Designing a minibinder against a TlpA family protein

The target is a TlpA disulfide reductase family protein from unclassified Opitutaceae.

Target sequence: MRRLVPPFVSISILSLTVGCGQADSTAFADVSDKSAEELAATELPQLGEAPSWALRRLDGTELNSAELAGKIVVLDFWATWCGPCRQEIPGYVAMQRELEADGVVIVGVSLDQAGPSVVSDFAERFGINYPLVMGNQKIVGAFGGVEAIPTTFLIDRDGQVRYRKVGAMARSEFEPLVRSLL

Starting binder sequence: MLEDLSNLPPPERMQAYPQILIEKVAERREIKRNGGDPSEIDKELDELYDEISKNLHPYILKQLNQ

This is the structural model for those sequences.
Amino acid sequence: MRRLVPPFVSISILSLTVGCGQADSTAFADVSDKSAEELAATELPQLGEAPSWALRRLDGTELNSAELAGKIVVLDFWATWCGPCRQEIPGYVAMQRELEADGVVIVGVSLDQAGPSVVSDFAERFGINYPLVMGNQKIVGAFGGVEAIPTTFLIDRDGQVRYRKVGAMARSEFEPLVRSLL
Amino acid sequence: MLEDLSNLPPPERMQAYPQILIEKVAERREIKRNGGDPSEIDKELDELYDEISKNLHPYILKQLNQ
């Protein structure tokens, strides 16, 4: 039942007359690169929900991640013997002092196998003013492995990981990211 | 003596370094408790930290990621 011969002409010939350039007007929206770069600094991606954890403080008491709910959390995997980790400490101490009232907390997860007394003595020497907890294989695995230290996670008030950095960061590099989540 | 980790083979250094740190820190606390100047022991600790970082860092992290 093929009484209709389709008009062969209508398909291929009419597409030749299409004005090609009118659908590409979005190119001009990208001209403001400086403004886009500033907005990108305030629009960190959501990388996934941070794992829940419970770890021992240096005094043997427990810190549960649920106690930090509603805060911006800077979670730093470090060790006393790590030179680049030590270089970050003054910046973290200053940020903790300046941003604590805004709901920012830095948490140092120590990977020191020598135990909490070594970390406690180090913290006194270096004036660490933020919570320190003893890390283990479980938290390392929960955060996807830690192949180098320092490794830092920035976690927003909703418990979403917004930034992950392997290696040392200058305060001038890191603080704007933290402030973008206030 | 055994205060110099570089004199030990790698497996023995991995076993020894935590106790060496504990003992050095205890020595530092004793100096401070007696009103002493910790400057020299702090220098020894910093050298020990650097030794651990340079020679044991990858083995420590590999162990933690297993």
């Amino acid at each position: 039942m093929r009484r209709l011969v389709p008009p062969f002409v209508s398909i291929s010939i009419l597409s030749l007359t299409v004005g090609c350039g009118q659908a590409d007007s979005t190119a001009f929206a990208d001209v403001s690169d400086k403004s886009a770069e500033e907005l990108a600094a305030t629009e960190l991606p959501q990388l996934g929900e941070a794992p829940s954890w419970a770890l021992r403080r240096l005094d043997g008491t427990e810190l549960n991640s649920a106690e930090l709910a509603g805060k911006i959390v800077v979670l730093d995997f470090w060790a006393t013997w790590c030179g680049p980790c030590r270089q970050e400490i003054p910046g973290y101490v200053a940020m903790q002092r300046e941003l604590e009232a805004d709901g920012v907390v830095i948490v140092g997860v120590s990977l020191d196998q020598a135990g909490p007394s070594v970390v406690s003595d180090f913290a006194e020497r270096f004036g660490i003013n933020y919570p320190l907890v003893m890390g283990n294989q479980k938290i390392v695995g929960a955060f996807g492995g830690v192949e180098a230290i320092p490794t830092t996670f920035l976690i927003d008030r909703d418990g979403q990981v917004r930034y992950r950095k392997v290696g040392a960061m200058a305060r001038s590099e890191f603080e704007p990211l933290v402030r973008s989540l206030l | 003596m055994l205060e110099d980790l570089s004199n030990l083979p790698p497996p023995e250094r991995m076993q020894a370094y935590p106790q060496i740190l504990i003992e050095k820190v205890a020595e530092r606390r004793e100096i401070k408790r007696n009103g002493g100047d910790p400057s020299e022991i702090d220098k020894e600790l910093d050298e020990l930290y650097d030794e651990i970082s340079k020679n044991l860092h990858p083995y420590i992290l590999k162990q933690l990621n297993q």

Every structure and effect described here is a computed prediction rather than a measurement.

1. Problem: The starting binder is the first template, the design each mutant is compared with. Its P18, in helix 2, rests against target Q113 and A114. What follows from changing P to S at position 18? Solution: Predicted affinity increases, and this mutant becomes the template. S18 touches only A114. Binder M14 and I60 now pack against target Q113, which loses its hydrogen bonds to binder Y17 and Q63, and binder K32 pairs with target E124. Removing proline may let the helix settle more comfortably.

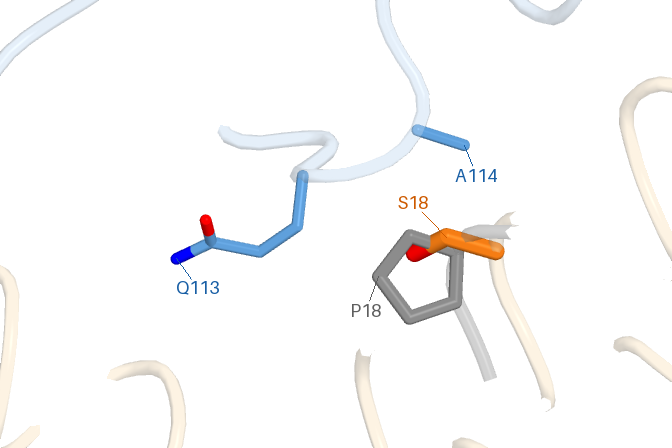
P to S at position 18 beside target Q113 and A114, with the old side chain gray, the new one orange and target residues blue. Throughout, dashed lines are the polar contacts of just the one model drawn; the text follows the consensus of the predictions, so the two can differ.

2. Problem: Binder D46, in helix 3, forms a salt bridge with target R125. What does D to A at position 46 do? Solution: Predicted binding is greatly reduced. Alanine makes no lasting target contact, and the bridge from binder K32 to target E124 also disappears. Binder Y49 gains a hydrogen bond to R125, but this seems a poor substitute for a charged partner.

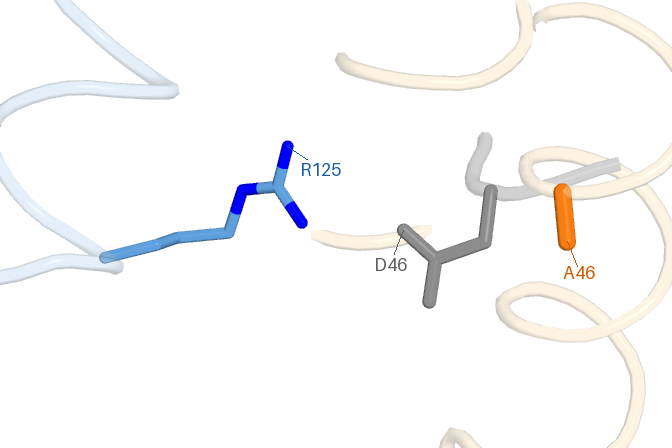
D to A at position 46, with target R125.

3. Problem: Binder R28, in helix 2, bridges to target D121 and lies against R125, a like charge. How does R to M at position 28 fare? Solution: The modelled interaction gets much weaker. Methionine keeps only the packing on R125. Although binder R29 picks up a bridge to D121, the pairing from position 28 probably outweighs any repulsion from R125.

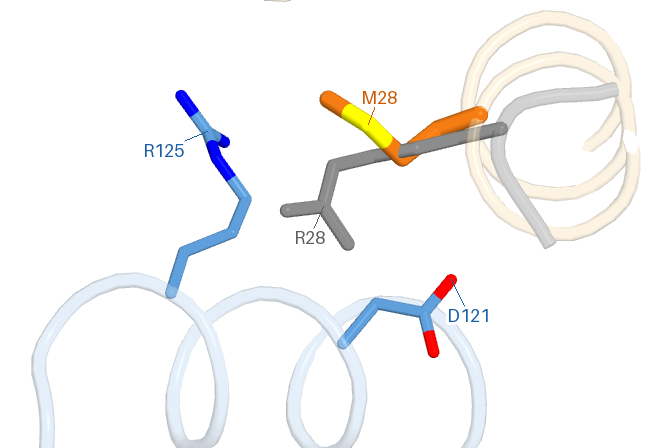
R to M at position 28, with target D121 and R125.

4. Problem: Binder I52, in helix 3, packs against target W81. What about I to V at position 52? Solution: The mutant ranks higher and becomes the template. Valine still meets W81, while binder Y49 replaces L21 against target V118. The shorter hydrophobic side chain may let the helix sit better around the tryptophan.

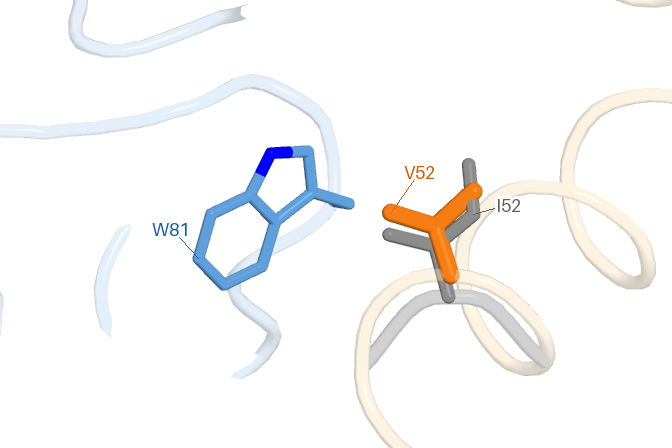
I to V at position 52, with target W81.

5. Problem: Binder D50, in helix 3, forms a salt bridge with target R86. What is the effect of D to E at position 50? Solution: Predicted binding is essentially unchanged, and the template stays. Glutamate holds no steady contact with the target, which suggests that this bridge contributes little.

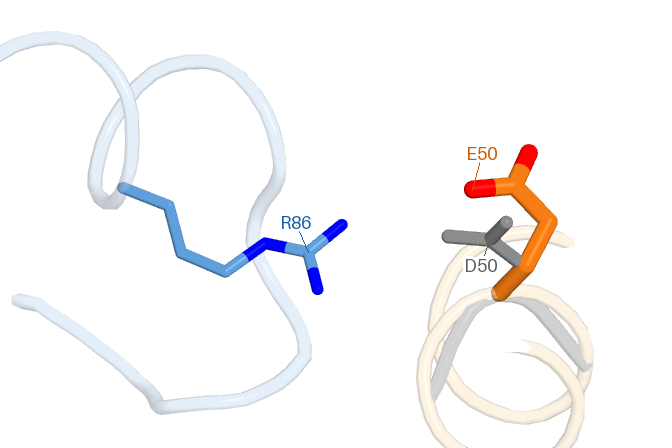
D to E at position 50, with target R86.

6. Problem: The template still has binder D50 paired with target R86. What happens with D to P at position 50? Solution: Predicted affinity decreases sharply. The bridge goes, and binder Y49 leaves target V118. Since glutamate loses the same bridge harmlessly, the likelier cause is proline distorting helix 3, as it cannot donate a backbone hydrogen bond.

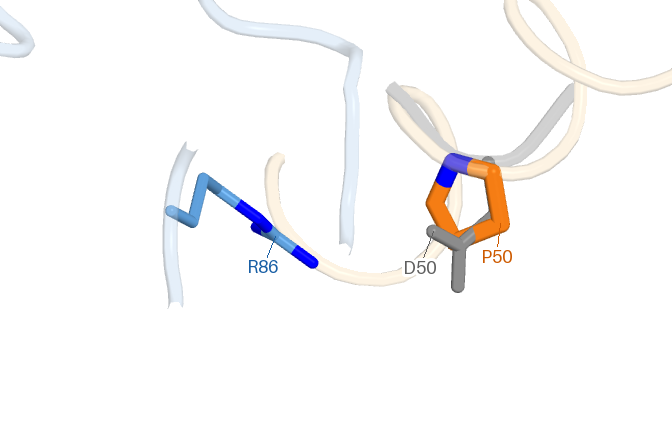
D to P at position 50, with target R86.

7. Problem: Binder L61, late in helix 3, packs against target A148. How does L to S at position 61 compare? Solution: Predicted binding is far weaker. Serine still touches A148, but contacts shift widely: binder Y49, S53 and Q63 lose their links to target V118, W81 and Q137, respectively. Leucine's hydrophobic bulk may help hold the helix in place.

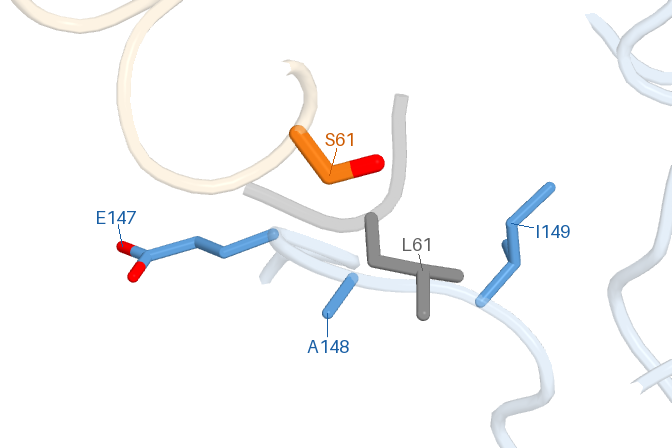
L to S at position 61, with the old binder laid onto the new pose and target E147, A148 and I149 drawn.

8. Problem: In helix 3, binder L45 grazes target D121 and R125, and L61 rests on target A148. What comes of L to N at position 45 together with L to H at position 61? Solution: This mutant ranks far lower. N45 only brushes R125, while H61 lies against target E147 and hydrogen bonds to its backbone. Binder I60 and L64 lose their packing on target Q113 and N136. Giving up two hydrophobic side chains probably hurts, though their shares cannot be separated.

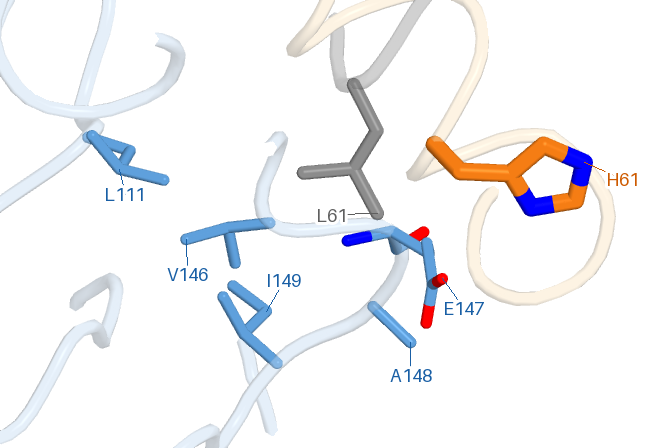
L to H at position 61, with target L111, V146, E147, A148 and I149.

9. Problem: Binder Q66, the last residue of the chain, only skims target Q137. What does Q to A at position 66 do? Solution: Predicted affinity holds steady, so the template stays. Alanine skims Q137 too, and the polar side chain appears unnecessary.

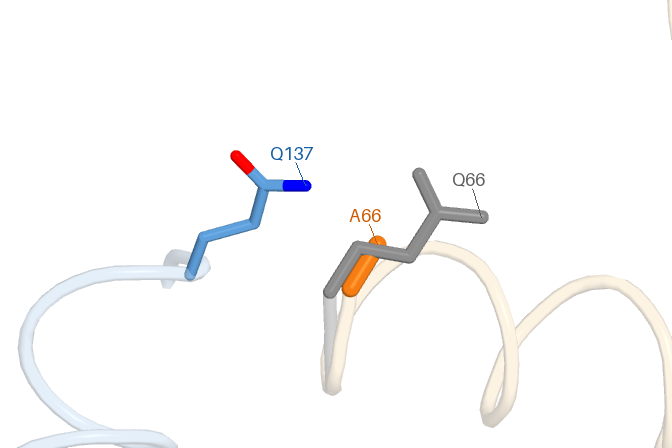
Q to A at position 66, with target Q137.

10. Problem: Binder I60, in helix 3, packs against target W81 and Q113. What follows from I to W at position 60? Solution: The modelled interaction gets weaker. The new tryptophan keeps Q113 and hydrogen bonds to the backbone of target L111, but no longer packs on W81. Its broad ring may fit this space less well than isoleucine.

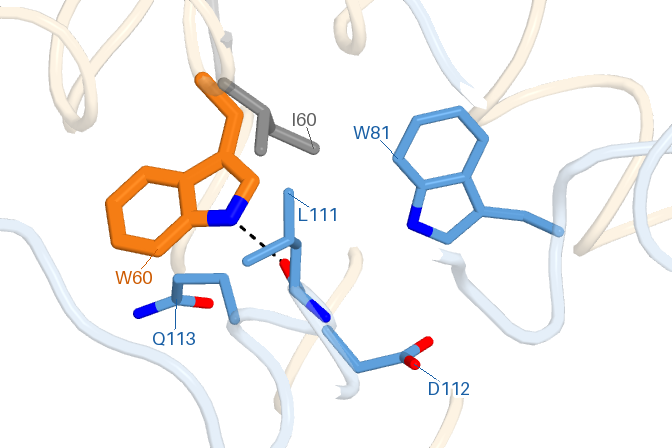
I to W at position 60, with target W81, L111, D112 and Q113.

11. Problem: In helix 3, binder E47 has no lasting target contact, while S53 lies against target W81. How does E to Q at position 47 with S to G at position 53 fare? Solution: Predicted binding is improved, and both mutations enter the template. Q47 remains out of contact and G53 only grazes W81. Binder L61 now packs on W81 as Y49 leaves it, and binder L21 regains target V118. Glycine may make room for the ring, but neither mutation is tested alone.

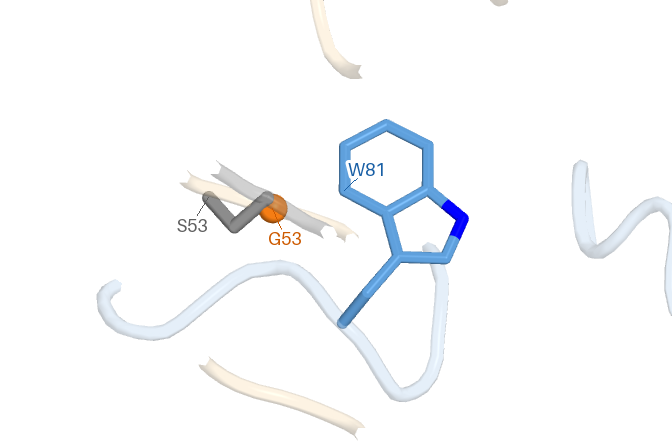
S to G at position 53, with target W81.

12. Problem: Binder H57, in helix 3, also packs against target W81. What about H to G at position 57? Solution: The mutant ranks about level with the template and is set aside. Glycine hardly reaches W81, while binder L61 gains target I149, which may offset the loss.

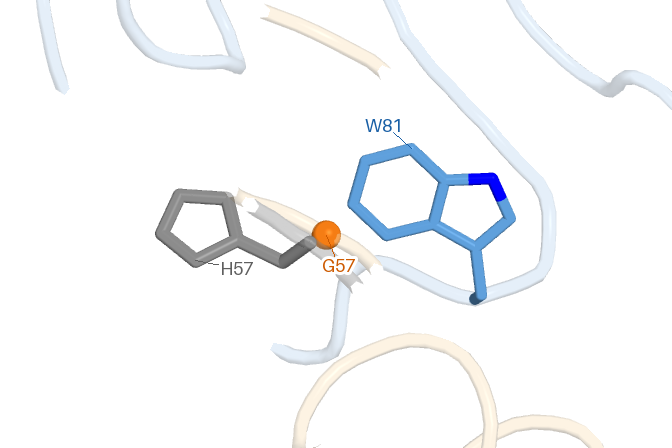
H to G at position 57, with target W81.

13. Problem: Binder M1 begins the chain and has no regular contact with the target. What is the effect of M to N at position 1? Solution: Predicted binding is unchanged. Asparagine makes no steady contact either, so this position probably matters little.

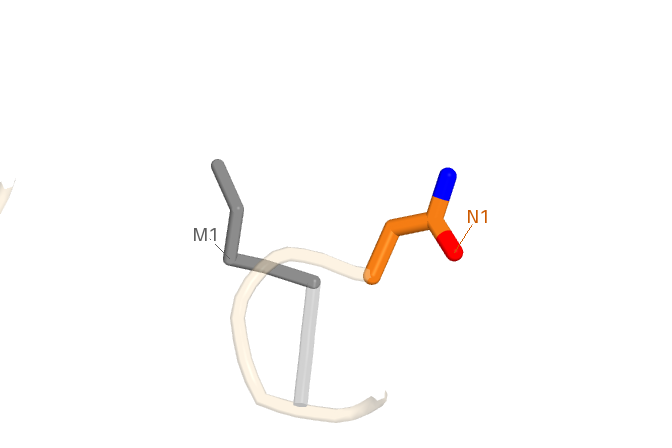
M to N at position 1, with no target residue close enough to draw.

14. Problem: Binder Q15, in helix 2, holds no steady target contact. What happens with Q to E at position 15? Solution: Predicted affinity stays about the same. E15 finds no partner, and the bridge from binder K32 to target E124 lapses, suggesting that this pair is dispensable.

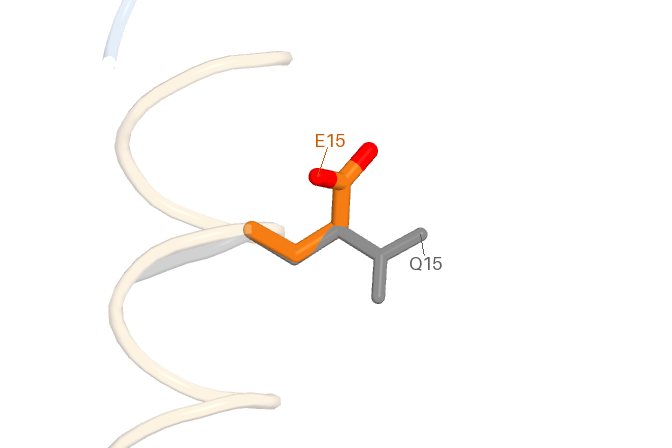
Q to E at position 15, with no target residue close enough to draw.

15. Problem: Binder N55, in helix 3, does not engage the target. How does N to K at position 55 compare? Solution: The modelled interaction is about as strong as before. Lysine also stays out of contact, so its charge presumably has little to act on.

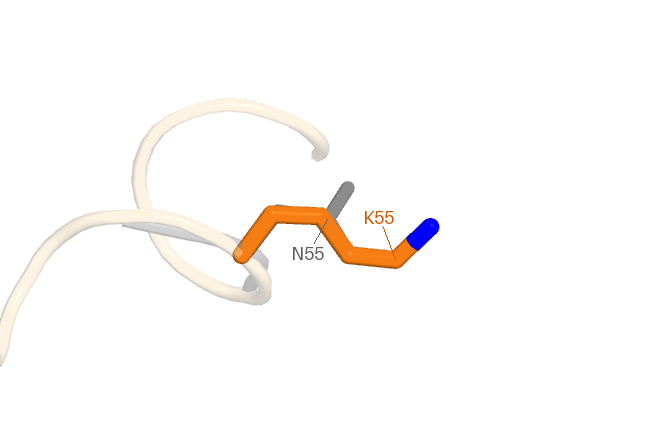
N to K at position 55, with no target residue close enough to draw.

16. Problem: Binder D42, in helix 3, packs against target R125 and forms a salt bridge with it. What does D to T at position 42 do? Solution: Predicted binding shows no real change, and the template stays. Threonine only brushes R125. Binder D46 remains paired with that arginine and may be partner enough.

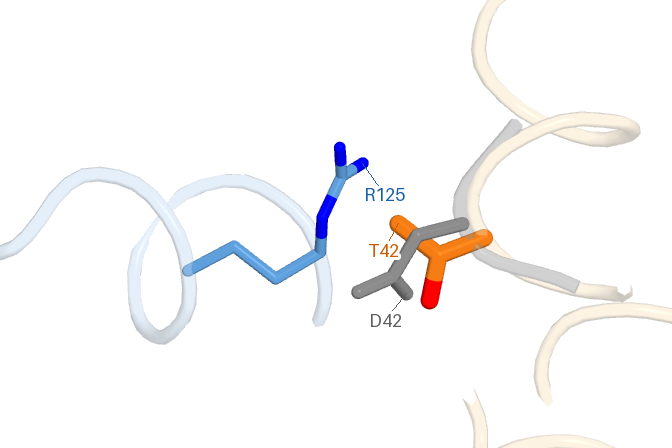
D to T at position 42, with target R125.

17. Problem: Binder N7, in helix 1, has no steady target contact, and H57 rests on target W81. What comes of N to P at position 7 with H to G at position 57? Solution: The pair ranks about the same as the template and is not kept. P7 stays off the target and G57 just grazes W81. This matches the glycine mutation alone, suggesting that proline is tolerated here.

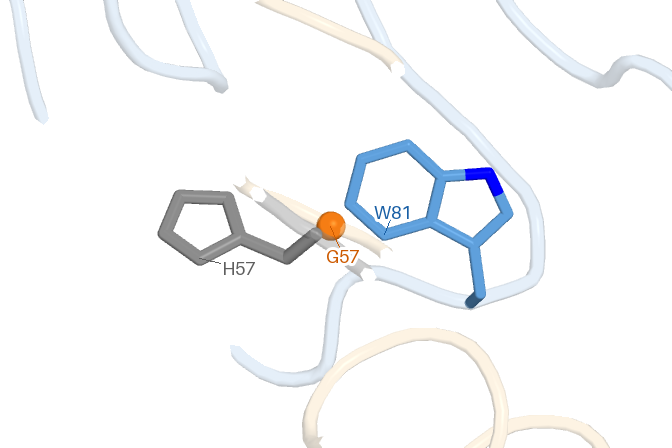
H to G at position 57, with target W81.

The best design is mutant 11, whose predicted binding is far stronger than the starting binder's, with a confidently modelled interface. It carries P to S at position 18, E to Q at position 47, I to V at position 52 and S to G at position 53.

Final binder sequence: MLEDLSNLPPPERMQAYSQILIEKVAERREIKRNGGDPSEIDKELDQLYDEVGKNLHPYILKQLNQ

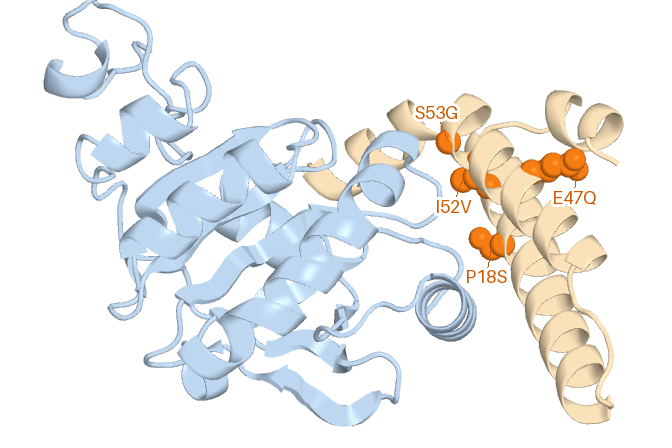
The whole final complex, with the target pale blue, the binder pale orange and the side chains that differ from the start as orange spheres.

Against this target, the predictions favor a binder that combines specific charge pairs with close hydrophobic packing. They favor arginine at binder position 28 for target D121 and aspartate at 46 for target R125. The bridges from binder positions 32, 42 and 50 each appear optional.

Around target W81, the predictions favor modest hydrophobic side chains on the binder: valine at 52, isoleucine at 60 and leucine at 61. Glycine at 53 is favored in company with glutamine at 47, and serine at 18 beside target A114. Binder L21, V25 and Y49 cover target V118, and binder L64 meets target L111, though these positions are untested.

The changes to avoid, by these predictions, are neutral replacements at binder positions 28 or 46, proline at 50, tryptophan at 60, and polar residues at 61, whether serine alone or histidine paired with asparagine at 45.